# A minibinder against a YceI-like protein

A phenylalanine on a helix of the target stands out at this site, amid an aromatic patch that neighbors a stretch of β-strands. The target is a lipid/polyisoprenoid-binding YceI-like domain-containing protein from Paracoccaceae, and the binder is an 87-residue miniprotein.

Target sequence: MSRIFLSLVFLVSTLLAAHAKPVRYLLEANKSSVGFVYHFNGAPTKGTMPVTSADLTIDFAALHKTTVRISLNVRKARAGFIFATQALREKSVLDVANHPQIRFSSTKVSRTATGARVVGMVTIRGVTNPLTLNAVFYRQKGSAPKDLSKLSILLTGSISRLAFGAAGYPKLVGDRIDLRILARIRQME

Starting binder: MLREFDDKNEENFKFDDGSPTEPFQMLDFFYEKKFDPSGFKNLEELREGFDEFKEFIREFFPDEELYNFFRSKFEQVFEYLLLKIKR

Folding the sequences together gives this model.
């Protein structure tokens, strides 16, 4: 067999591998959570916000091809206790009557030692700013080591509420909001 | 190879259990369990209930910033209840 034939077989094999494609995932909203921590009068207080929709396409062979778009339902946000939840909806905070959704779109996804760094743009209260999330990927307990059909992703990051104009209650509510997101996802067939 | 996620630990990653500080839990209890707006039949009963709540929050939260916060939030509830009584 000539060296030309072997080179052609190798070239075809490398082209087929380069056609590996991103996989679409469904977010299991009822098993997922978008959690945040803020400080109320100096005390850490937990809140949540449900997902309206998610468009998740992940390429584990080439994470830079991954795309993430998420929409959150601000009308159903909870800030730990009823009066904080009411305050969250006010014009000086999230202004829910005019801005009922938070949206995130990824612009760059890159591999890290434990998962991925997700860089994107988040729109809160009608103001758009960059947000970087650190993602740690987990497979389902008991699944085969290379089974990517069901995954859990822990995302962390932080924002400044003042950067989005959510400046209400400056003597009671701290500027830094820490994010702790559990995204439970399964491969779409 | 990815680390495993055990479904038993799902609650350890969620924040939706809603565990505010002890004072805020007590105000939620008072608001939801003891100060029941469905029992008010007229403006006088509602006004008396609001005055009782203001006395409660003043004693419980003597700090000016916290008192003003909770008082203003309860005033918003009071305004809502006024609309319900007037229809």
């Amino acid at each position: 067999m000539s060296r030309i034939f072997l080179s052609l077989v190798f070239l075809v094999s490398t082209l087929l591998a380069a056609h590996a494609k991103p996989v679409r995932y469904l977010l299991e909203a009822n098993k997922s959570s978008v959690g945040f921590v803020y400080h109320f009068n100096g005390a850490p207080t937990k809140g949540t916000m449900p997902v309206t929709s998610a468009d998740l396409t992940i390429d584990f062979a080439a994470l830079h091809k991954t795309t993430v778009r998420i929409s959150l339902n601000v009308r159903k946000a909870r800030a730990g206790f009823i009066f904080a939840t009411q305050a969250l909806r006010e014009k000086s905070v999230l202004d829910v009557a005019n801005h009922p959704q938070i949206r995130f779109s990824s612009t760059k996804v890159s591999r890290t030692a434990t998962g991925a760094r997700v860089v994107g743009m988040v729109t809160i209260r009608g103001v758009t700013n960059p947000l970087t999330l650190n993602a740690v990927f987990y497979r389902q307990k008991g699944s085969a080591p290379k089974d990517l059909s069901k995954l859990s992703i822990l995302l962390t990051g932080s924002i400044s509420r003042l950067a989005f104009g959510a400046a209400g209650y400056p003597k009671l509510v701290g500027d830094r909001i820490d994010l702790r997101i559990l995204a439970r996802i399964r491969q779409m067939e | 190879m990815l680390r495993e996620f055990d479904d038993k630990n799902e609650e350890n990653f969620k924040f939706d259990d809603g565990s505010p500080t002890e004072p805020f839990q007590m105000l939620d209890f008072f608001y939801e369990k003891k100060f029941d707006p469905s029992g008010f039949k007229n403006l006088e009963e509602l006004r008396e209930g609001f005055d009782e709540f203001k006395e409660f929050i003043r004693e419980f939260f003597p700090d000016e910033e916290l008192y003003n916060f909770f008082r203003s939030k309860f005033e918003q509830v009071f305004e809502y209840l006024l609309l319900k009584i007037k229809r």

All structures and outcomes here come from prediction, and none from experiment. Every change is to the binder, and each variant is compared with its parent, the best design up to that point.

## Helix 4 and the aromatic patch

Phe53Leu with Phe69Val ranks lower than the starting design. Phe53, in helix 3, has no lasting contact, whereas Phe69 in helix 4 nestles among target Phe40, Phe81, Phe83, Ala87, Tyr169 and Leu172. Valine probably fills too little of that space, though the variant cannot be placed reliably.

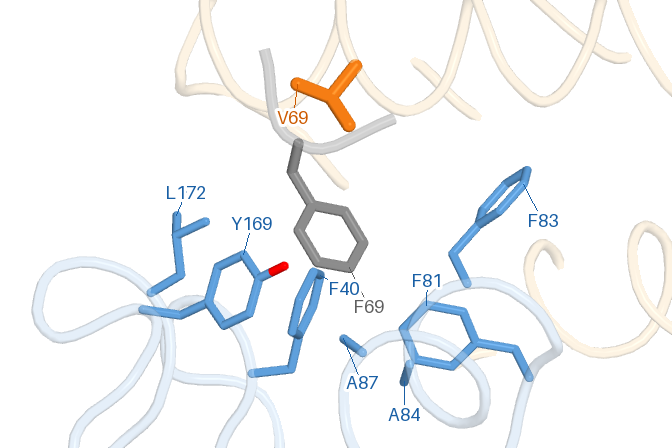
Phe69Val near target Phe40, Phe83 and Tyr169, with the old side chain gray, the new one orange and target residues blue. These views use one predicted model apiece and draw its polar contacts as dashes; the text goes by what most predictions agree on, which may be fewer bonds.

Pro20Ile, Lys73Met, Val77Ile and Tyr80Glu together are expected to help, and form the new parent. In helix 4, Met73 gives up lysine's salt bridge to target Glu90 and hydrogen bond to Tyr169, but lies along Phe83, Gln86, Ala87 and Glu90. Ile77 meets target Phe83 more fully than valine, and Glu80 adds a hydrogen bond to Gln86. Loop residue 20 leaves target Phe81 and grazes Pro44 and Thr45. Better nonpolar cover of Phe83 may contribute, but no change is isolated.

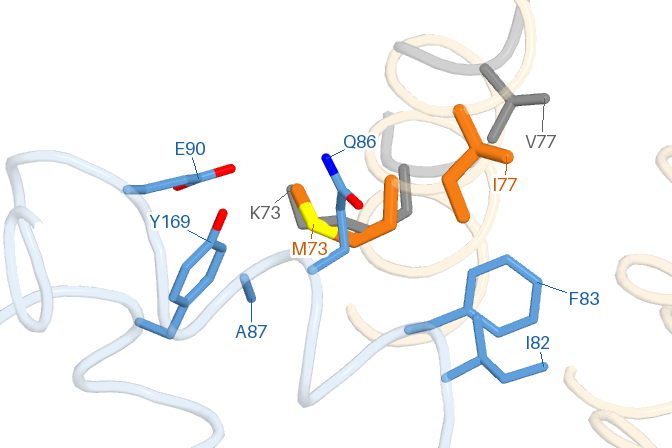
Lys73Met and Val77Ile beside target Phe83, Gln86, Ala87 and Glu90.

The predicted effect of Asp7Glu, Ser19Phe, Glu65Asp and Phe70Tyr is negative. In the parent, Asp7 in helix 1 bonds with target Gln140 and Arg184, and loop residue Ser19 brushes Pro44. In helix 4, Glu65 rests against target Lys171 and Leu172, and Phe70 against Phe40, Phe81 and Phe83. A hydroxyl among those rings could be costly, but the variant's position is too uncertain to tell.

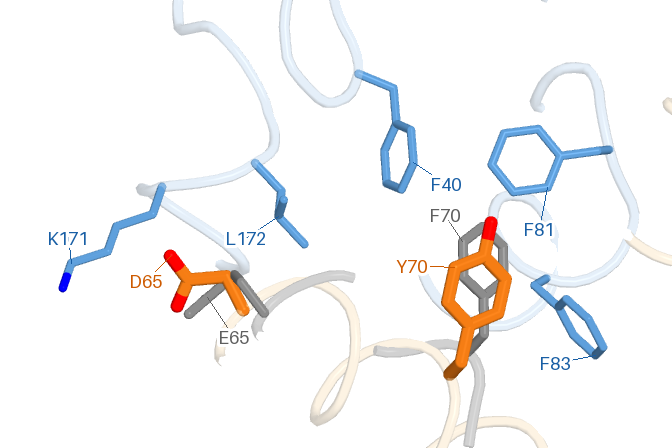
Phe70Tyr and Glu65Asp with target Phe40, Phe81, Phe83, Lys171 and Leu172.

## The N-terminal segment and helix 2

Arg3Glu with Phe24Tyr ranks higher, and both changes are kept. Residue 3, in the opening loop, still touches target Tyr138 and pairs its backbone with Arg139. Residue 24, in helix 2, still meets target Phe40 and Phe81. Binder Phe5 and Phe13 pick up target Leu154, while bonds to Lys141 are lost. Glutamate may suit this basic stretch better than arginine, but the contacts offer no clear explanation.

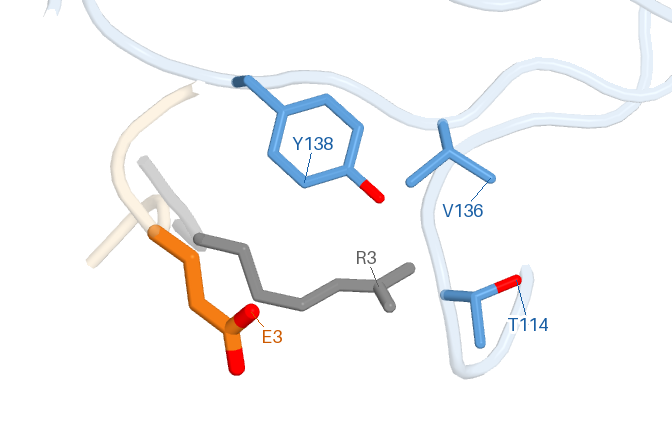
Arg3Glu near target Thr114, Val136 and Tyr138.

Phe13Trp with Leu27Val is predicted to destabilize the complex severely. The parent's Phe13, in helix 1, lies on target strand residues Leu154, Arg180, Ile181 and Leu182, and Leu27 in helix 2 touches Phe83. No dependable model emerges. Tryptophan may be too bulky, valine too short, or both.

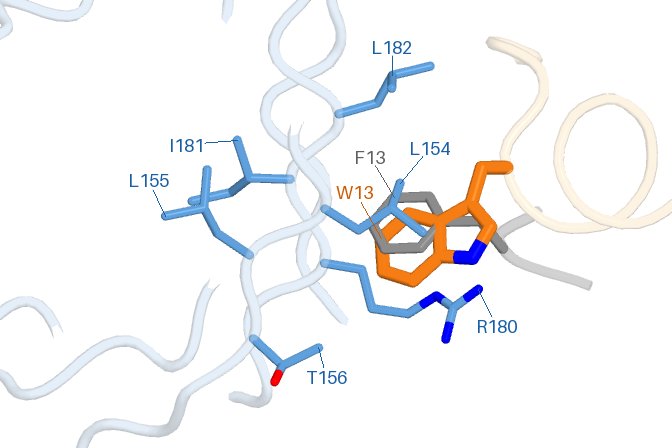
Phe13Trp over target Leu154, Arg180, Ile181 and Leu182.

Asp28Asn with Leu66Val ranks far lower. Asp28, in helix 2, contacts target Phe81 and hydrogen-bonds to the Ile82 backbone, while Leu66 in helix 4 reaches Phe40, Asn41 and Leu172. Valine is shorter and less comfortable in a helix, but with the variant's placement unresolved, either change could be responsible.

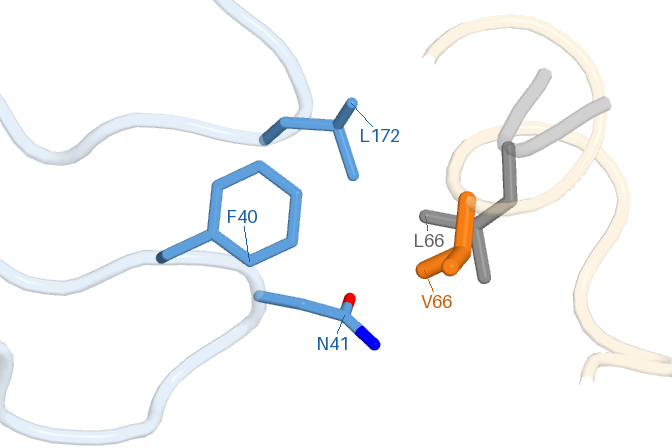
Leu66Val beside target Phe40, Asn41 and Leu172.

Asp7Glu with Leu27Gly is expected to hurt considerably, and leaves the binder's position uncertain. Asp7 only skims target Lys141 in this parent. Glycine removes the side chain that meets target Phe83 and tends to loosen helices, so it is a plausible cause.

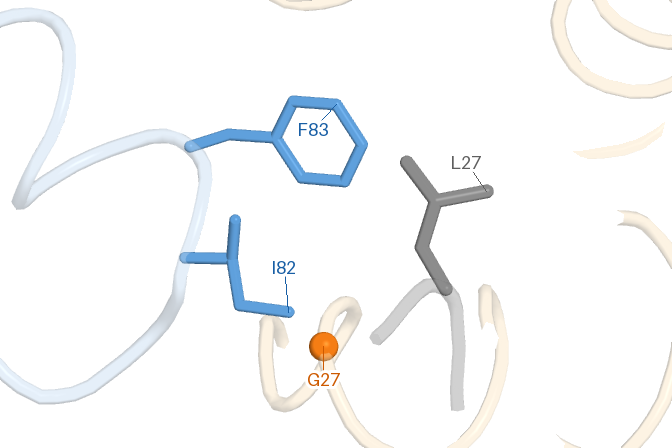
Leu27Gly near target Ile82 and Phe83, with the variant overlaid on the parent's pose.

## The loop after helix 1 and its neighbors

For Phe15Trp with Phe69Met, the predicted effect is strongly negative. Loop residue Phe15 lies against target Lys46 and Arg180, whose long side chains can cushion a ring. Methionine keeps position 69 nonpolar but removes its ring from the aromatic patch. Both parts of the interface are altered, and no trustworthy arrangement is found.

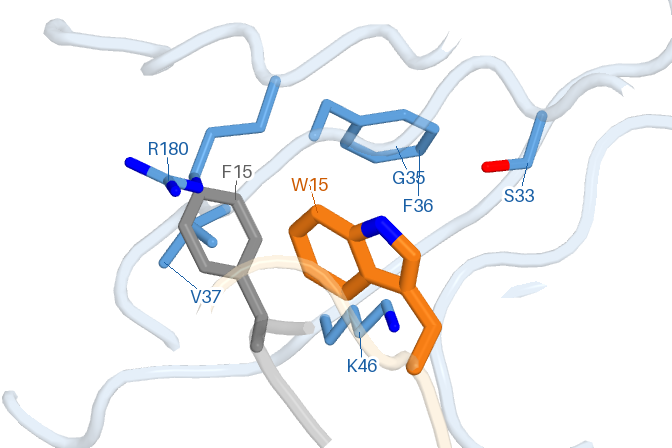
Phe15Trp near target Val37, Lys46 and Arg180, with the variant overlaid on the parent's pose.

Phe15Leu with Leu66His also ranks much lower. Leucine offers target Lys46 and Arg180 no flat face, and histidine brings polarity to the spot beside Phe40 and Leu172. Both explanations are tentative, since the complex is not modelled with confidence.

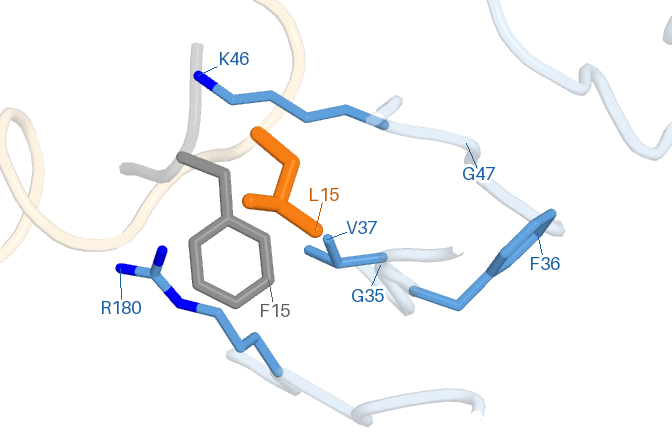
Phe15Leu beside target Val37, Lys46 and Arg180.

Glu4Ser with Tyr24Val is predicted to be strongly destabilizing. Serine cannot reproduce the salt bridge from loop residue Glu4 to target Arg139, and valine lacks the ring that meets Phe40 and Phe81. The variant has no reliable placement to show which loss matters.

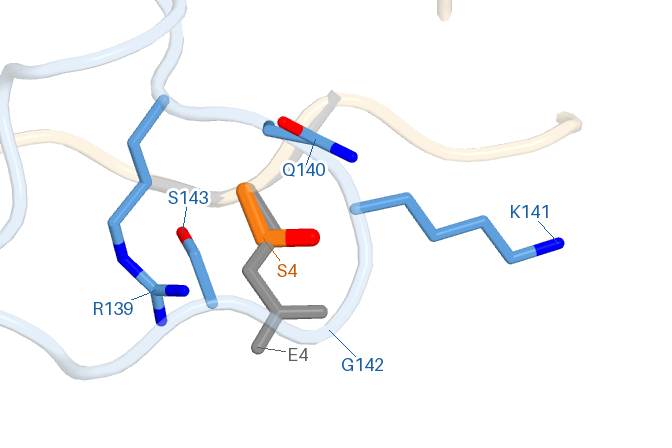
Glu4Ser near target Arg139, Gln140 and Lys141.

## Helices 1 and 2 and the polar rim

Asn9Val with Asp28Asn ranks higher and becomes the parent. Residue 9, in helix 1, stays against target Tyr138, now with a nonpolar side chain. Asn28 hydrogen-bonds to the backbone of target Gly80 as well as Ile82, plausibly because an amide can donate a bond where a carboxylate cannot. Binder Ile57 also reaches target Phe83. Asn28 is thus acceptable here, which shifts suspicion for the earlier drop toward Leu66Val.

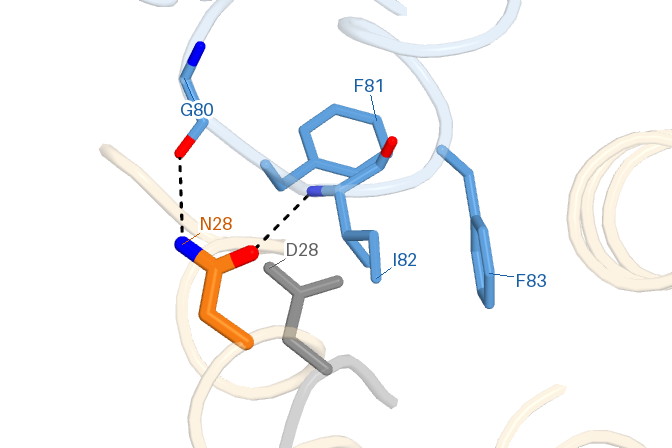
Asp28Asn beside target Gly80, Phe81 and Ile82.

Phe13Tyr, Ile20Leu, Met73Gln and Gln76Lys together are expected to hurt badly. Tyrosine adds a hydroxyl near target Leu154 and Leu182, and glutamine brings polarity next to Phe83. The parent's Ile20 lies along target Pro44, Thr45 and Lys46, and Gln76 in helix 4 hydrogen-bonds to Gln86 and Glu90. With no credible model, these effects cannot be separated.

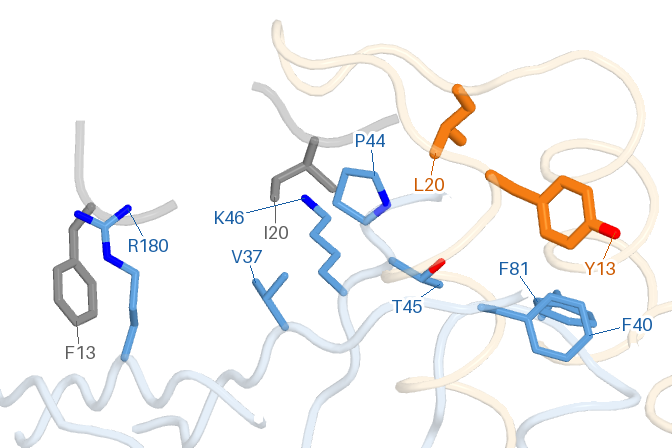
Phe13Tyr and Ile20Leu with target Pro44, Thr45, Lys46 and Arg180, the variant overlaid on the parent's pose.

Glu10Tyr with Gln76Lys ranks lower. In helix 1, Tyr10 exchanges a salt bridge to target Arg184 for contact with Leu182. Lys76 gains a salt bridge to target Glu90 but loses glutamine's hydrogen bonds. The new contacts apparently do not repay the old ones.

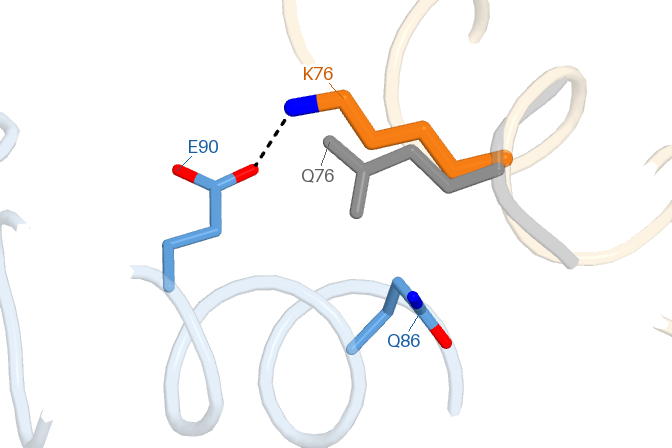
Gln76Lys facing target Gln86 and Glu90.

## The target's strands and the adjoining loops

Glu4Asp with Asp7Glu has a large negative predicted effect, although both charges are preserved. Asp4 loses the salt bridge to target Arg139 and only grazes its surroundings, while residue 7 remains marginal at Lys141. Reach may matter at position 4, but every variant carrying Asp7Glu also ranks lower.

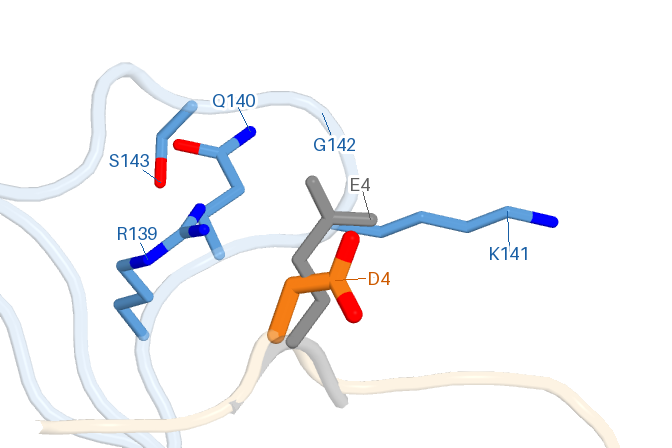
Glu4Asp near target Arg139, Gln140 and Lys141.

Phe13Val, Phe15Gly, Phe29Ser and Phe70Met are together predicted to destabilize the complex. Val13 keeps target Leu154 and bonds to Arg180 through the backbone, but loses Ile181 and Leu182. Gly15 no longer meets target Val37 or Arg180, and Met70 loses Phe40. Residue 29, in helix 2, has no regular contact in either form. Thinner packing probably costs something, yet the drop is milder than in the other variants at positions 13 and 15, so side-chain size alone does not explain the pattern.

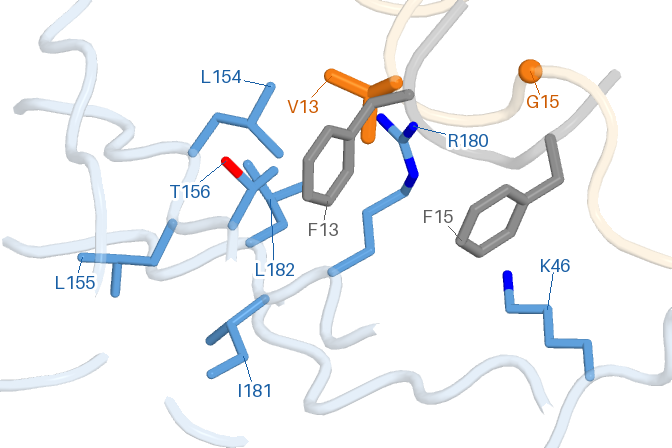
Phe13Val and Phe15Gly with target Lys46, Leu154, Arg180 and Leu182.

Leu2Asp with Lys14Met is expected to help, and is carried forward. Leu2, in the opening loop, touches target Phe137, Arg139 and Leu148, whereas Asp2 touches just Tyr138. In the loop after helix 1, Lys14 merely skirts target Lys46, while Met14 settles against Ser33 and Leu182. Added nonpolar contact and less positive charge near a basic surface could both contribute.

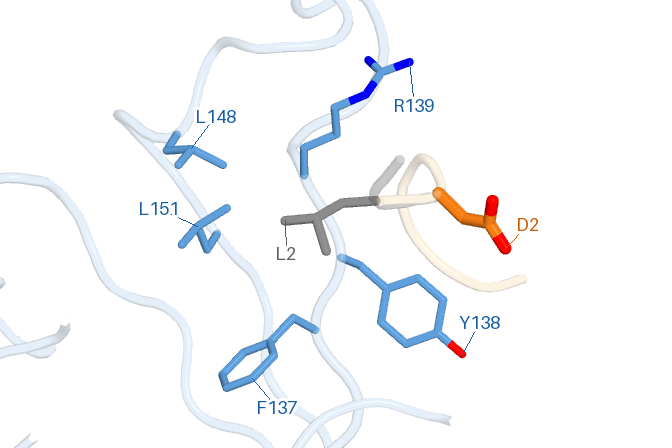
Leu2Asp near target Phe137, Tyr138, Arg139 and Leu148.

Ser19Leu with Leu66Val ranks far lower. Leu19 gains contact with target Lys46, which binder Phe15 loses, and Val66 still meets Phe40 and Asn41. These modest shifts do not account for so large a drop, though both variants containing Leu66Val fare very poorly.

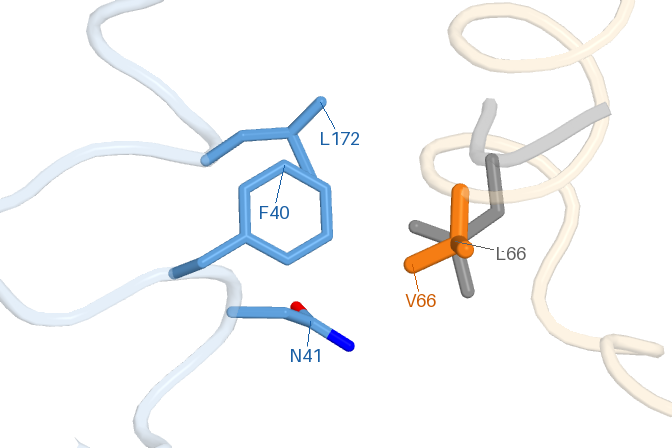
Leu66Val with target Phe40, Asn41 and Leu172.

## The resulting interface

The best design is the variant that adds Leu2Asp and Lys14Met. It also retains Arg3Glu, Asn9Val, Pro20Ile, Phe24Tyr, Asp28Asn, Lys73Met, Val77Ile and Tyr80Glu. It ranks far above the start, and its interface is predicted with confidence.

Final binder: MDEEFDDKVEENFMFDDGSITEPYQMLNFFYEKKFDPSGFKNLEELREGFDEFKEFIREFFPDEELYNFFRSMFEQIFEELLLKIKR

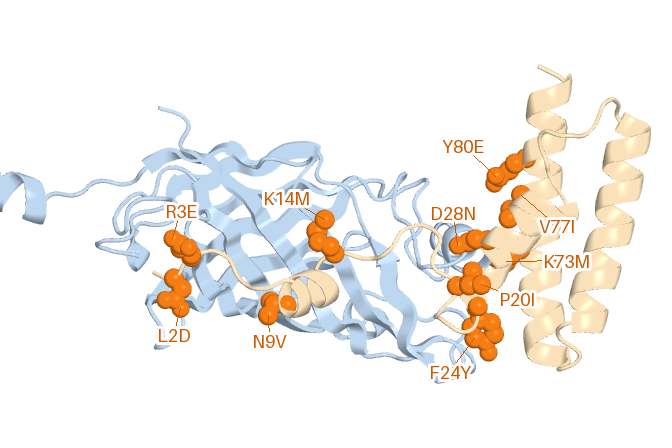
The whole final complex, with the target pale blue, the binder pale orange and side chains that differ from the start as orange spheres.

## What this target wants

The predictions favor broad nonpolar cover of target Phe83 and its neighbors Phe40 and Phe81. The binder supplies this with rings at 24, 69, 70 and 74, leucines at 27 and 66, isoleucines at 57 and 77, and methionine at 73. On the target's strands, they favor binder Phe5, Phe13 and Met14 around Leu182, and Phe15 against Val37, Lys46 and Arg180.

At the rim, the favored binder side chains are polar: Asn28 for the target's Gly80 and Ile82 backbone, Gln76 and Glu80 for Gln86, and Glu10 for Arg184. Glu4 is worth keeping near target Lys141, though its salt bridge to Arg139 is absent from the final model.

The predictions argue against shortening binder residues 4, 24, 27, 66 or 69, replacing the phenylalanines at 13, 15 or 70, and introducing Asp7Glu or Gln76Lys. Every change is tested alongside others, so these preferences are inferences from combinations.